Side-chain substitutions in an antibody against a RelE/StbE toxin

The target was a RelE/StbE family mRNA interferase from Methanobacterium, the toxin of a type II toxin-antitoxin system. Its binding site combined exposed strands with neighboring helices and mixed hydrophobic and charged side chains. All structures and effects on binding described here came from computation, and none was measured.

Target sequence: MTFFLDVSDEAKHRLRKLKKKDPELTKRILKKFDLIIKNPYHYEVLKGDLHDARKAPVGDKYRIIFDIHEDEKSVIILLFGHRKDIYTKNELFKAFQKSKKRR

Starting antibody Fv: VH: EVKLVESGGGLVQPGGSRKLSCAASGFTLNDYHMAWVRQAPGKGPEWVAFIFDFFDGKYYADTVTGRFTISRENAKNTLYLEMSSLRSEDTAMYYCARMLDRNSDDDENEYWGQGTSVTVSS VL: DVVMTQTPLSLPVSLGDQASISCRSSQSLLSSSGENRLHWYLQKPGQSPKLLIYKLSNRASGVPDRFSGSGSGTDFTLKISRVEAEDLGVYFCSQNLQGMQTFGGGTKLEIK

Folding the sequences together gives this model.
């Protein structure tokens, strides 16, 4: 069953900026969203402050971080970014805290 | 002010086709989740098609899958519903709606148009 | 799909009466965060449905406090403490916990 796609405000803001700057990377990220919602449990679970969130690669350099809400049958895209710095972004932790407290 | 105006309804024969339009004003359509919701006479609303904000992810109700296509034209700020292989059970008022984003901190603000009527009859 | 069942189908009242409309869901609408994803809409004649109550008990902007929502899990109630003429129409419950939103069949609030 395909999960419903939700996207955090933080991730949407980044996508709107990236679409102007790098439309080809944007296209690749959006295609990965389609793969994630078809099989979200395939992707690696994170530990620590992001525990139970998951990561999906986009090429070698980029990661999409997302959360699964089983009760909603939804995937929430938290943020995306370069693998070397995304895990320290305040935007990611803000989106994750909202996802955990949602709904 | 947010405004949604549907058009393109009317009488159509079973097996026919129809394309509905929804002109949006007061907001950029691509920034919001958009949907088509129909309501048969004397019945509750039924969600038929959904398109995500800023990208073209789409969902359809099982009752219309393979027959209906949702799309938008960002240059015209217009949402479309292409309907084919129409059946009598597709007879309804069709509403265009700006949907809530469950991940937003915003108020529960939904906006519905006034609808356009589609009647499928011999 | 989550099925929403409303009772009664028609509710005749006199102005000033209290009215109570029931809604049941085929599965729990309680989210993992503890919110009931149950909403109420009012459709006045010739108009599209308008949001009245969201997330069980929160009144939408401009909705008077004579409207209240309550319930839990699978059983929900909309109450109108003193019915006014502007309250007449068809009330729908809906859920948006899973997938596409689904609606009840409606309850027509009408004058005796």
């Amino acid at each position: 069953m395909t999960f419903f796609l939700d996207v955090s405000d933080e991730a949407k803001h980044r996508l709107r900026k990236l679409k102007k700057k790098d439309p080809e990377l944007t296209k690749r990220i959006l295609k990965k969203f389609d793969l994630i919602i078809k099989n979200p449990y395939h992707y690696e679970v994170l530990k620590g402050d992001l525990h139970d969130a998951r990561k999906a690669p986009v090429g070698d350099k980029y990661r999409i971080i997302f959360d699964i809400h089983e009760d909603e049958k939804s995937v929430i895209i938290l943020l995306f970014g370069h693998r070397k710095d995304i895990y320290t972004k305040n935007e990611l932790f803000k989106a994750f805290q909202k996802s955990k407290k949602r709904r | 002010e947010v405004k949604l105006v549907e058009s393109g309804g009317g009488l159509v024969q079973p097996g026919g086709s129809r394309k509905l339009s929804c002109a949006a004003s007061g907001f950029t359509l691509n920034d919001y989740h958009m949907a088509w919701v129909r309501q048969a006479p004397g019945k509750g609303p039924e969600w038929v098609a959904f398109i995500f904000d800023f990208f073209d992810g789409k969902y359809y109700a099982d009752t219309v899958t393979g027959r209906f296509t949702i799309s938008r034209e960002n240059a015209k700020n217009t949402l479309y519903l292409e309907m084919s292989s129409l059946r009598s059970e597709d007879t309804a008022m069709y509403y265009c709606a700006r949907m809530l984003d469950r991940n937003s901190d915003d108020d529960e603000n939904e906006y519905w148009g006034q609808g356009t009527s589609v009647t499928v009859s011999s | 799909d989550v099925v929403m069942t409303q009772t009664p189908l028609s509710l005749p009242v006199s102005l000033g009466d209290q009215a109570s409309i029931s809604c049941r869901s085929s599965q729990s609408l309680l989210s993992s965060s503890g919110e009931n994803r149950l909403h109420w809409y009012l459709q006045k004649p010739g108009q599209s449905p308008k949001l009245l109550i969201y997330k069980l008990s929160n009144r939408a902007s401009g909705v008077p406090d004579r409207f209240s929502g309550s319930g839990s899990g699978t059983d929900f109630t909309l109450k109108i403490s003193r019915v006014e003429a502007e309250d007449l129409g068809v009330y729908f419950c809906s859920q948006n916990l899973q997938g596409m939103q689904t609606f009840g069949g409606g309850t027509k609030l009408e004058i005796k």

Numbering runs sequentially along each chain. Antibody residues are marked HC (heavy chain) or LC (light chain), and unmarked residues belong to the target. Each candidate was built on and compared with the template, the best design up to that point.

The first candidate changed HC phenylalanine 50 to threonine and LC serine 31 to tyrosine. According to the prediction, it bound far worse than the template. HC Phe50 had rested against Phe4, while LC Ser31 only grazed Asp71. Losing the aromatic contact or crowding the light-chain loop could have been responsible, but the complex could not be modelled reliably enough to tell.

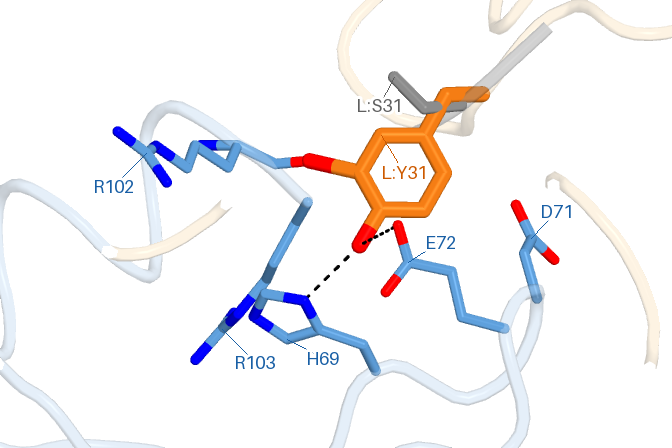
LC serine 31 to tyrosine near target Asp71, Glu72 and Arg102, with the old side chain gray, the new one orange and target residues blue. Here and below, any dashes link polar atoms that lie close in one sampled model; the text goes by what most predictions agree on, which may be fewer bonds.

Changing HC aspartate 53 to leucine and LC serine 33 to asparagine was predicted to benefit binding. HC Leu53 gave up a salt bridge to Lys12 but lay against that lysine and Val7, suggesting that this spot suited a hydrocarbon side chain. LC Asn33 extended the serine's contact with Arg102 into hydrogen bonds along the backbone from Lys101 to Arg103. Either could have helped, and the pair became the template.

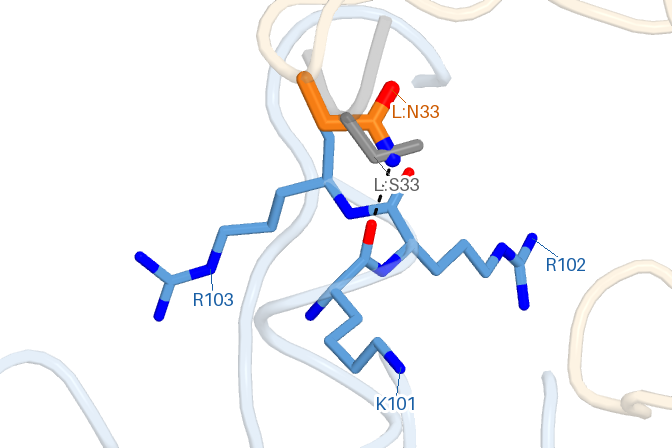
LC serine 33 to asparagine beside target Lys101, Arg102 and Arg103.

When HC phenylalanine 52 to asparagine and LC serine 31 to alanine were applied, predicted binding went up. HC Phe52 had packed against Phe4, Leu5 and Ile37, whereas the asparagine only brushed the latter two. LC residue 31 stayed peripheral. Although HC Tyr59 gained a hydrogen bond to the Phe3 backbone, the contacts did not clearly explain the improvement. Both substitutions were carried forward.

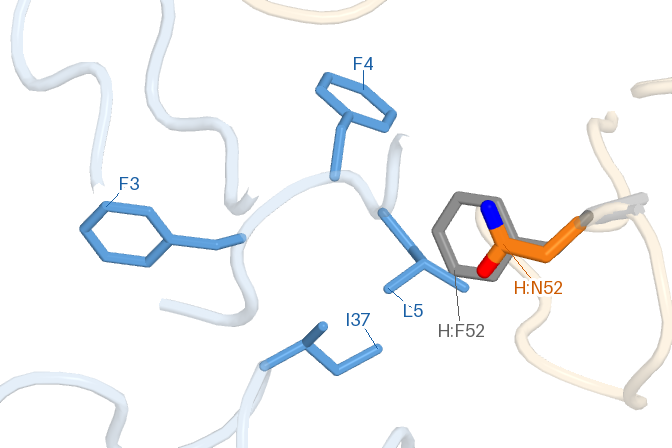
HC phenylalanine 52 to asparagine near target Phe4, Leu5 and Ile37.

The candidate with HC tyrosine 59 to glutamate and LC glutamine 98 to phenylalanine was predicted to bind far worse. HC Tyr59 had covered Thr2 and Phe4 and bonded to the Phe3 backbone, while glutamate made no lasting contact. LC Phe98, lacking a polar side chain, lost the glutamine's hydrogen bond to the Asp71 backbone and its packing against Glu72.

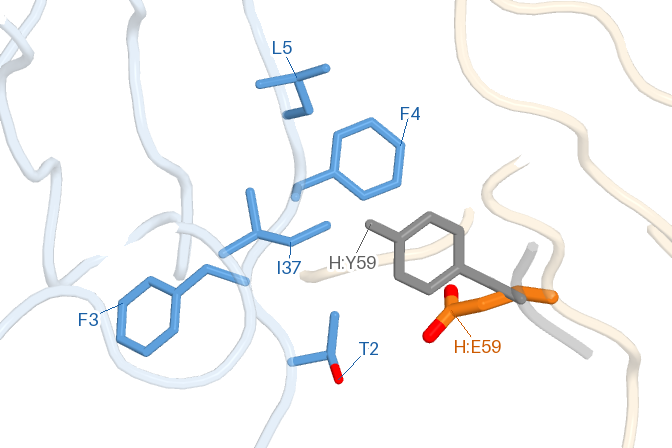
HC tyrosine 59 to glutamate near target Thr2, Phe3 and Phe4.

For predicted binding, HC asparagine 30 to aspartate with HC aspartate 106 to glutamate was beneficial. HC Asp30 turned a glancing contact with Lys19 into a salt bridge. HC Glu106, one carbon longer than the unengaged aspartate, reached His13 with a hydrogen bond and packed against Asp9 despite their shared charge. HC Asn52 also now bonded to the Leu5 backbone. This candidate became the template.

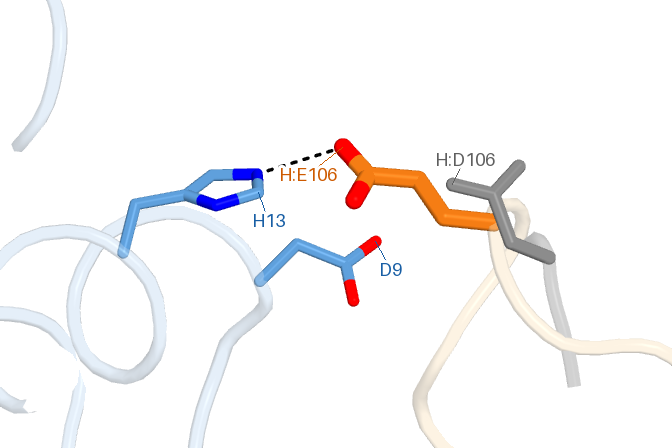
HC aspartate 106 to glutamate beside target Asp9 and His13.

With HC asparagine 52 to aspartate and LC leucine 97 to threonine, expected binding fell steeply. HC Asp52 lost both the packing and the hydrogen bond at Leu5, plausibly because a carboxylate cannot donate a hydrogen as an amide does. The shorter LC Thr97 no longer reached Glu72.

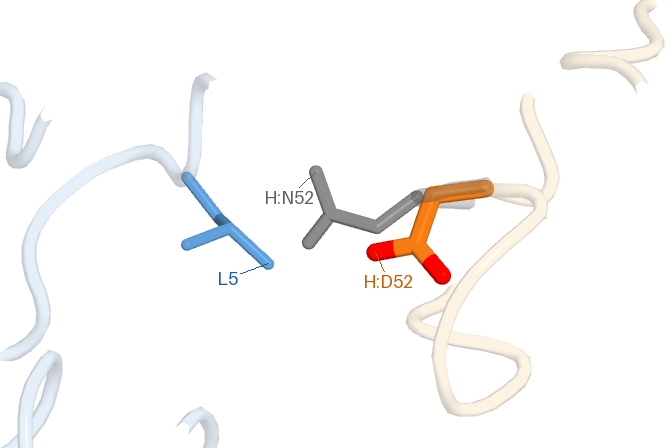
HC asparagine 52 to aspartate beside target Leu5.

According to the prediction, HC glutamate 108 to glutamine with HC asparagine 109 to arginine bound worse than the template. Neither position held a steady contact with the target before or after. Hydrogen bonds shifted elsewhere, so an indirect effect on loop shape or charge was possible, but no direct contact explained the decline.

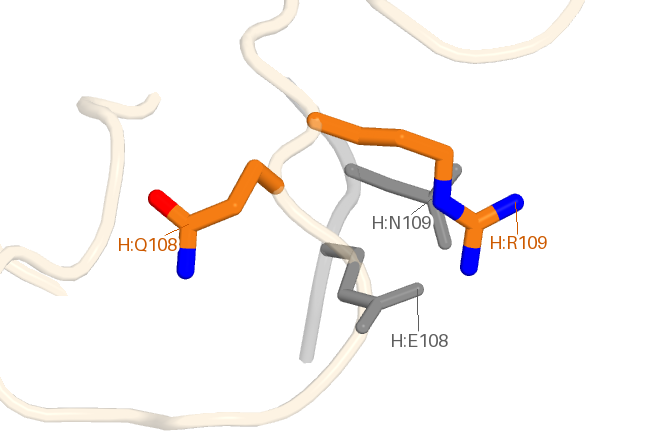
HC glutamate 108 to glutamine and HC asparagine 109 to arginine, with no target residue close enough to show.

Changing HC phenylalanine 55 to tyrosine and HC arginine 102 to histidine was very harmful to modelled binding. HC Phe55 had nestled among Leu5, Leu30, Phe33, Asp34 and Ile37. Tyrosine hydrogen-bonded to Asp34 but lost Leu30 and Phe33, apparently a poor trade in this largely hydrophobic patch. HC His102 also gave up the arginine's salt bridge to Asp6.

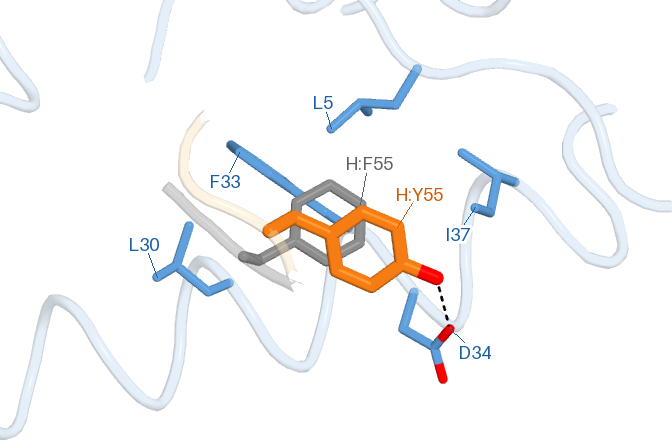
HC phenylalanine 55 to tyrosine among target Leu5, Leu30, Phe33, Asp34 and Ile37.

When HC aspartate 30 to serine and HC phenylalanine 55 to glycine were applied, predicted binding dropped sharply. The neutral serine could not keep the salt bridge to Lys19, and glycine had no side chain to cover the hydrophobic patch.

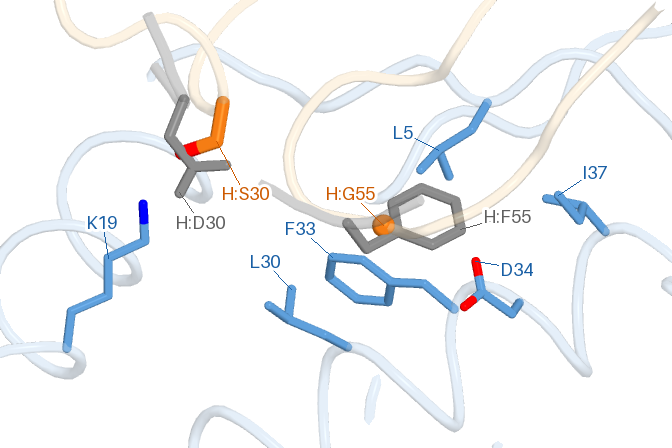
HC phenylalanine 55 to glycine and HC aspartate 30 to serine, with target Leu5, Lys19, Leu30, Phe33 and Ile37.

The candidate with HC phenylalanine 55 to serine and LC asparagine 36 to methionine was predicted to bind worse. HC Ser55 replaced the ring's broad packing with a hydrogen bond to Asp34, while LC residue 36 stayed out of contact. Why serine fared less badly than tyrosine or glycine was unclear, since each came with a different partner substitution.

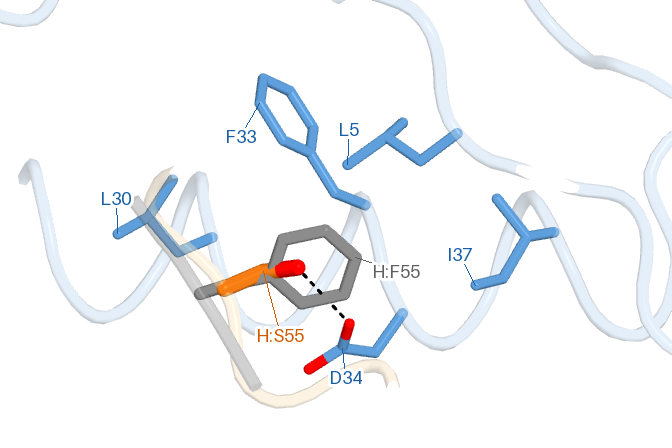
HC phenylalanine 55 to serine near target Leu5, Leu30, Phe33, Asp34 and Ile37.

For computed binding, HC phenylalanine 54 to leucine with HC serine 104 to aspartate was severely harmful. HC Phe54 had spanned Lys12, Leu15, Arg16, Lys19 and Leu30, probably exploiting the hydrocarbon stems of the basic residues. Leucine reached only Lys12 and Leu15. Meanwhile, HC Asp104 replaced the serine's hydrogen bond to Asp9 with a potentially repulsive pairing of negative charges.

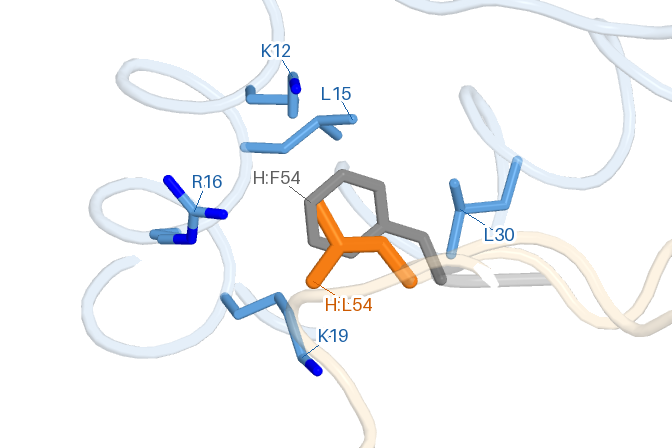
HC phenylalanine 54 to leucine among target Lys12, Leu15, Arg16, Lys19 and Leu30.

With HC phenylalanine 54 to aspartate and LC alanine 31 to arginine, predicted binding went far down. Despite its basic surroundings, HC Asp54 formed no salt bridge and kept only Lys19 and Leu30. LC Arg31 gained a salt bridge to Glu72, but LC Arg37 lost its own, and the new charge sat near the target's Arg102.

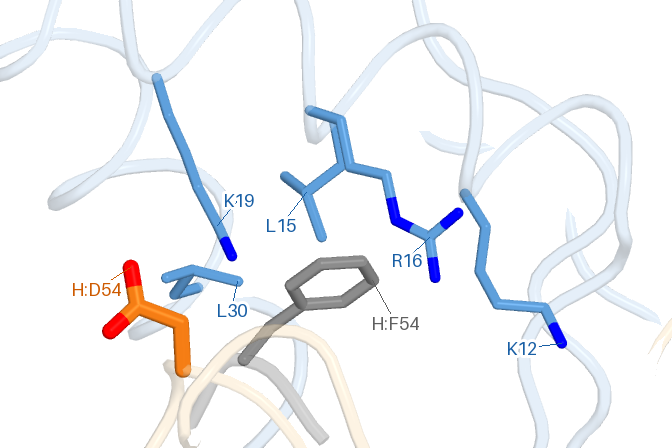
HC phenylalanine 54 to aspartate among target Lys12, Leu15, Arg16, Lys19 and Leu30.

According to the prediction, HC tyrosine 59 to phenylalanine with HC arginine 102 to lysine bound worse. HC Phe59 still packed against the strand but had no hydroxyl for the Phe3 and Leu5 backbone. HC Lys102 kept its charge yet left Asp6 for Glu72. Both conservative substitutions thus removed specific polar contacts.

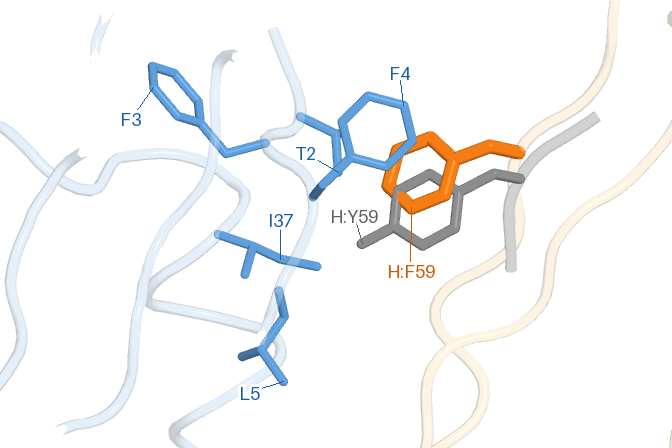
HC tyrosine 59 to phenylalanine beside target Thr2, Phe3, Phe4 and Leu5.

Changing HC asparagine 52 to serine and HC asparagine 103 to leucine was predicted to do great harm to binding. HC Ser52 scarcely met Leu5, perhaps being too short to bond to its backbone. HC Leu103 still packed against Asp6 and Ile76 but could not keep the amide's hydrogen bond to Asp6.

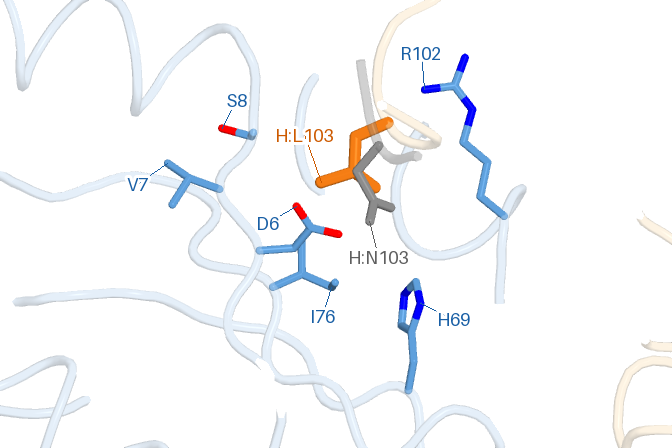
HC asparagine 103 to leucine near target Asp6, Ile76 and Arg102.

When HC leucine 53 to asparagine and HC glutamate 106 to aspartate were applied, expected binding fell markedly. The polar HC Asn53 only skimmed Val7 and Lys12, and HC Asp106 withdrew from Asp9 and His13. This was consistent with the earlier gains at both positions, though it isolated neither.

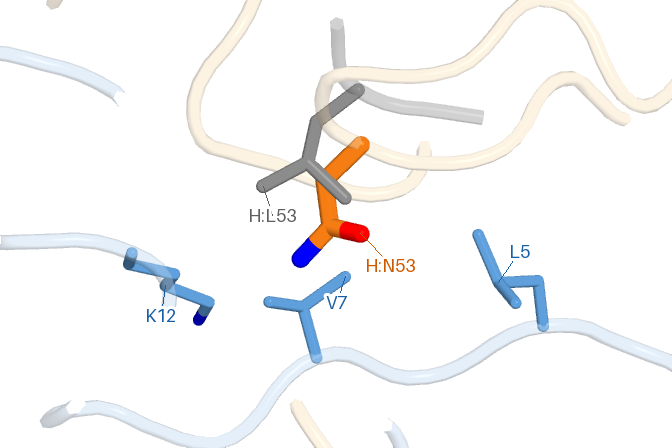
HC leucine 53 to asparagine near target Leu5, Val7 and Lys12.

The candidate with HC aspartate 105 to glutamate and LC leucine 30 to arginine was predicted to bind much like the template, which was retained. HC Glu105 still touched Lys98 but lost the salt bridge and the backbone hydrogen bond to Asp9. It also escaped the nearby charge of Asp9, so these effects may have cancelled. LC Arg30 lost only a faint contact with Arg103.

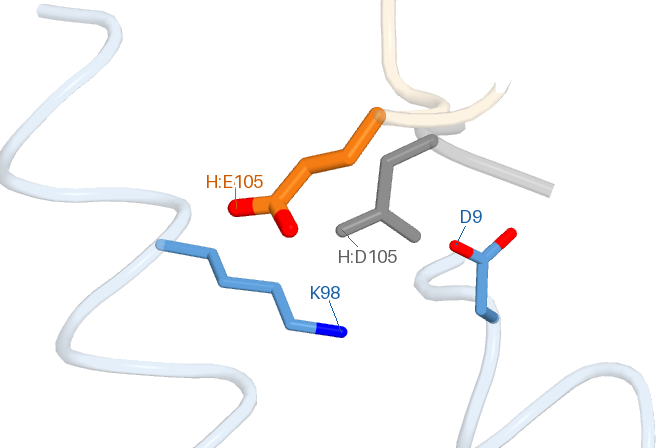
HC aspartate 105 to glutamate near target Asp9 and Lys98.

For predicted binding, HC phenylalanine 55 to tyrosine with HC aspartate 105 to asparagine was very harmful. Tyrosine again traded Leu30 and Phe33 for a hydrogen bond to Asp34. HC Asn105 kept the backbone bond to Asp9 but lost the salt bridge to Lys98. The repeated drop cast suspicion on the tyrosine, although it was never tried alone.

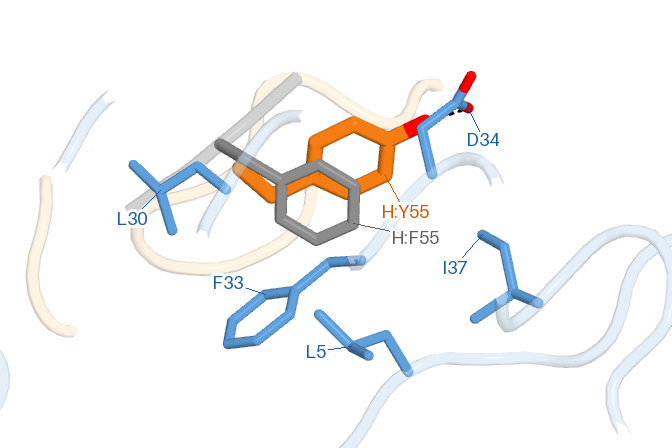
HC phenylalanine 55 to tyrosine among target Leu5, Leu30, Phe33, Asp34 and Ile37.

The best design overall carried HC Asp30, Asn52, Leu53 and Glu106 with LC Ala31 and Asn33. It was predicted to bind far better than the starting antibody, with moderate confidence in the interface. The early contacts of LC Asn33 did not persist in this model.

Final antibody Fv: VH: EVKLVESGGGLVQPGGSRKLSCAASGFTLDDYHMAWVRQAPGKGPEWVAFINLFFDGKYYADTVTGRFTISRENAKNTLYLEMSSLRSEDTAMYYCARMLDRNSDEDENEYWGQGTSVTVSS VL: DVVMTQTPLSLPVSLGDQASISCRSSQSLLASNGENRLHWYLQKPGQSPKLLIYKLSNRASGVPDRFSGSGSGTDFTLKISRVEAEDLGVYFCSQNLQGMQTFGGGTKLEIK

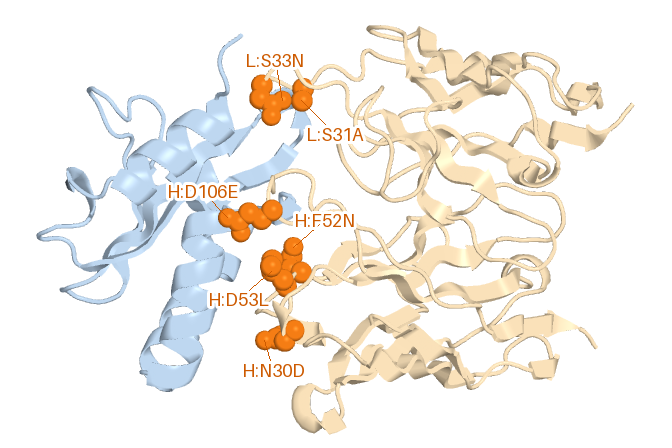
The final complex, with the target pale blue, the antibody pale orange and side chains that differ from the start as orange spheres.

Because substitutions came in pairs, the preferences at individual positions remained inferences. The predictions favored a hydrophobic core in the second heavy-chain loop: HC Phe50 on Phe4, HC Leu53 on Val7 and Lys12, HC Phe54 across Leu15 and its basic neighbors, and HC Phe55 on the patch around Leu30 and Phe33. Beside it, the amide of HC Asn52 and the hydroxyl of HC Tyr59 suited the exposed strand backbone.

Around that core, the predictions favored acids at HC 30 and 31 facing Lys19 and Arg16, HC Arg102 and Asn103 facing Asp6, and a glutamate at HC 106 long enough to reach His13. LC Leu97 and Gln98 supported the edge at Asp71 and Glu72. They disfavored shrinking the core phenylalanines or making them polar, removing hydrogen-bond donors, and placing an acid at HC 104 against Asp9.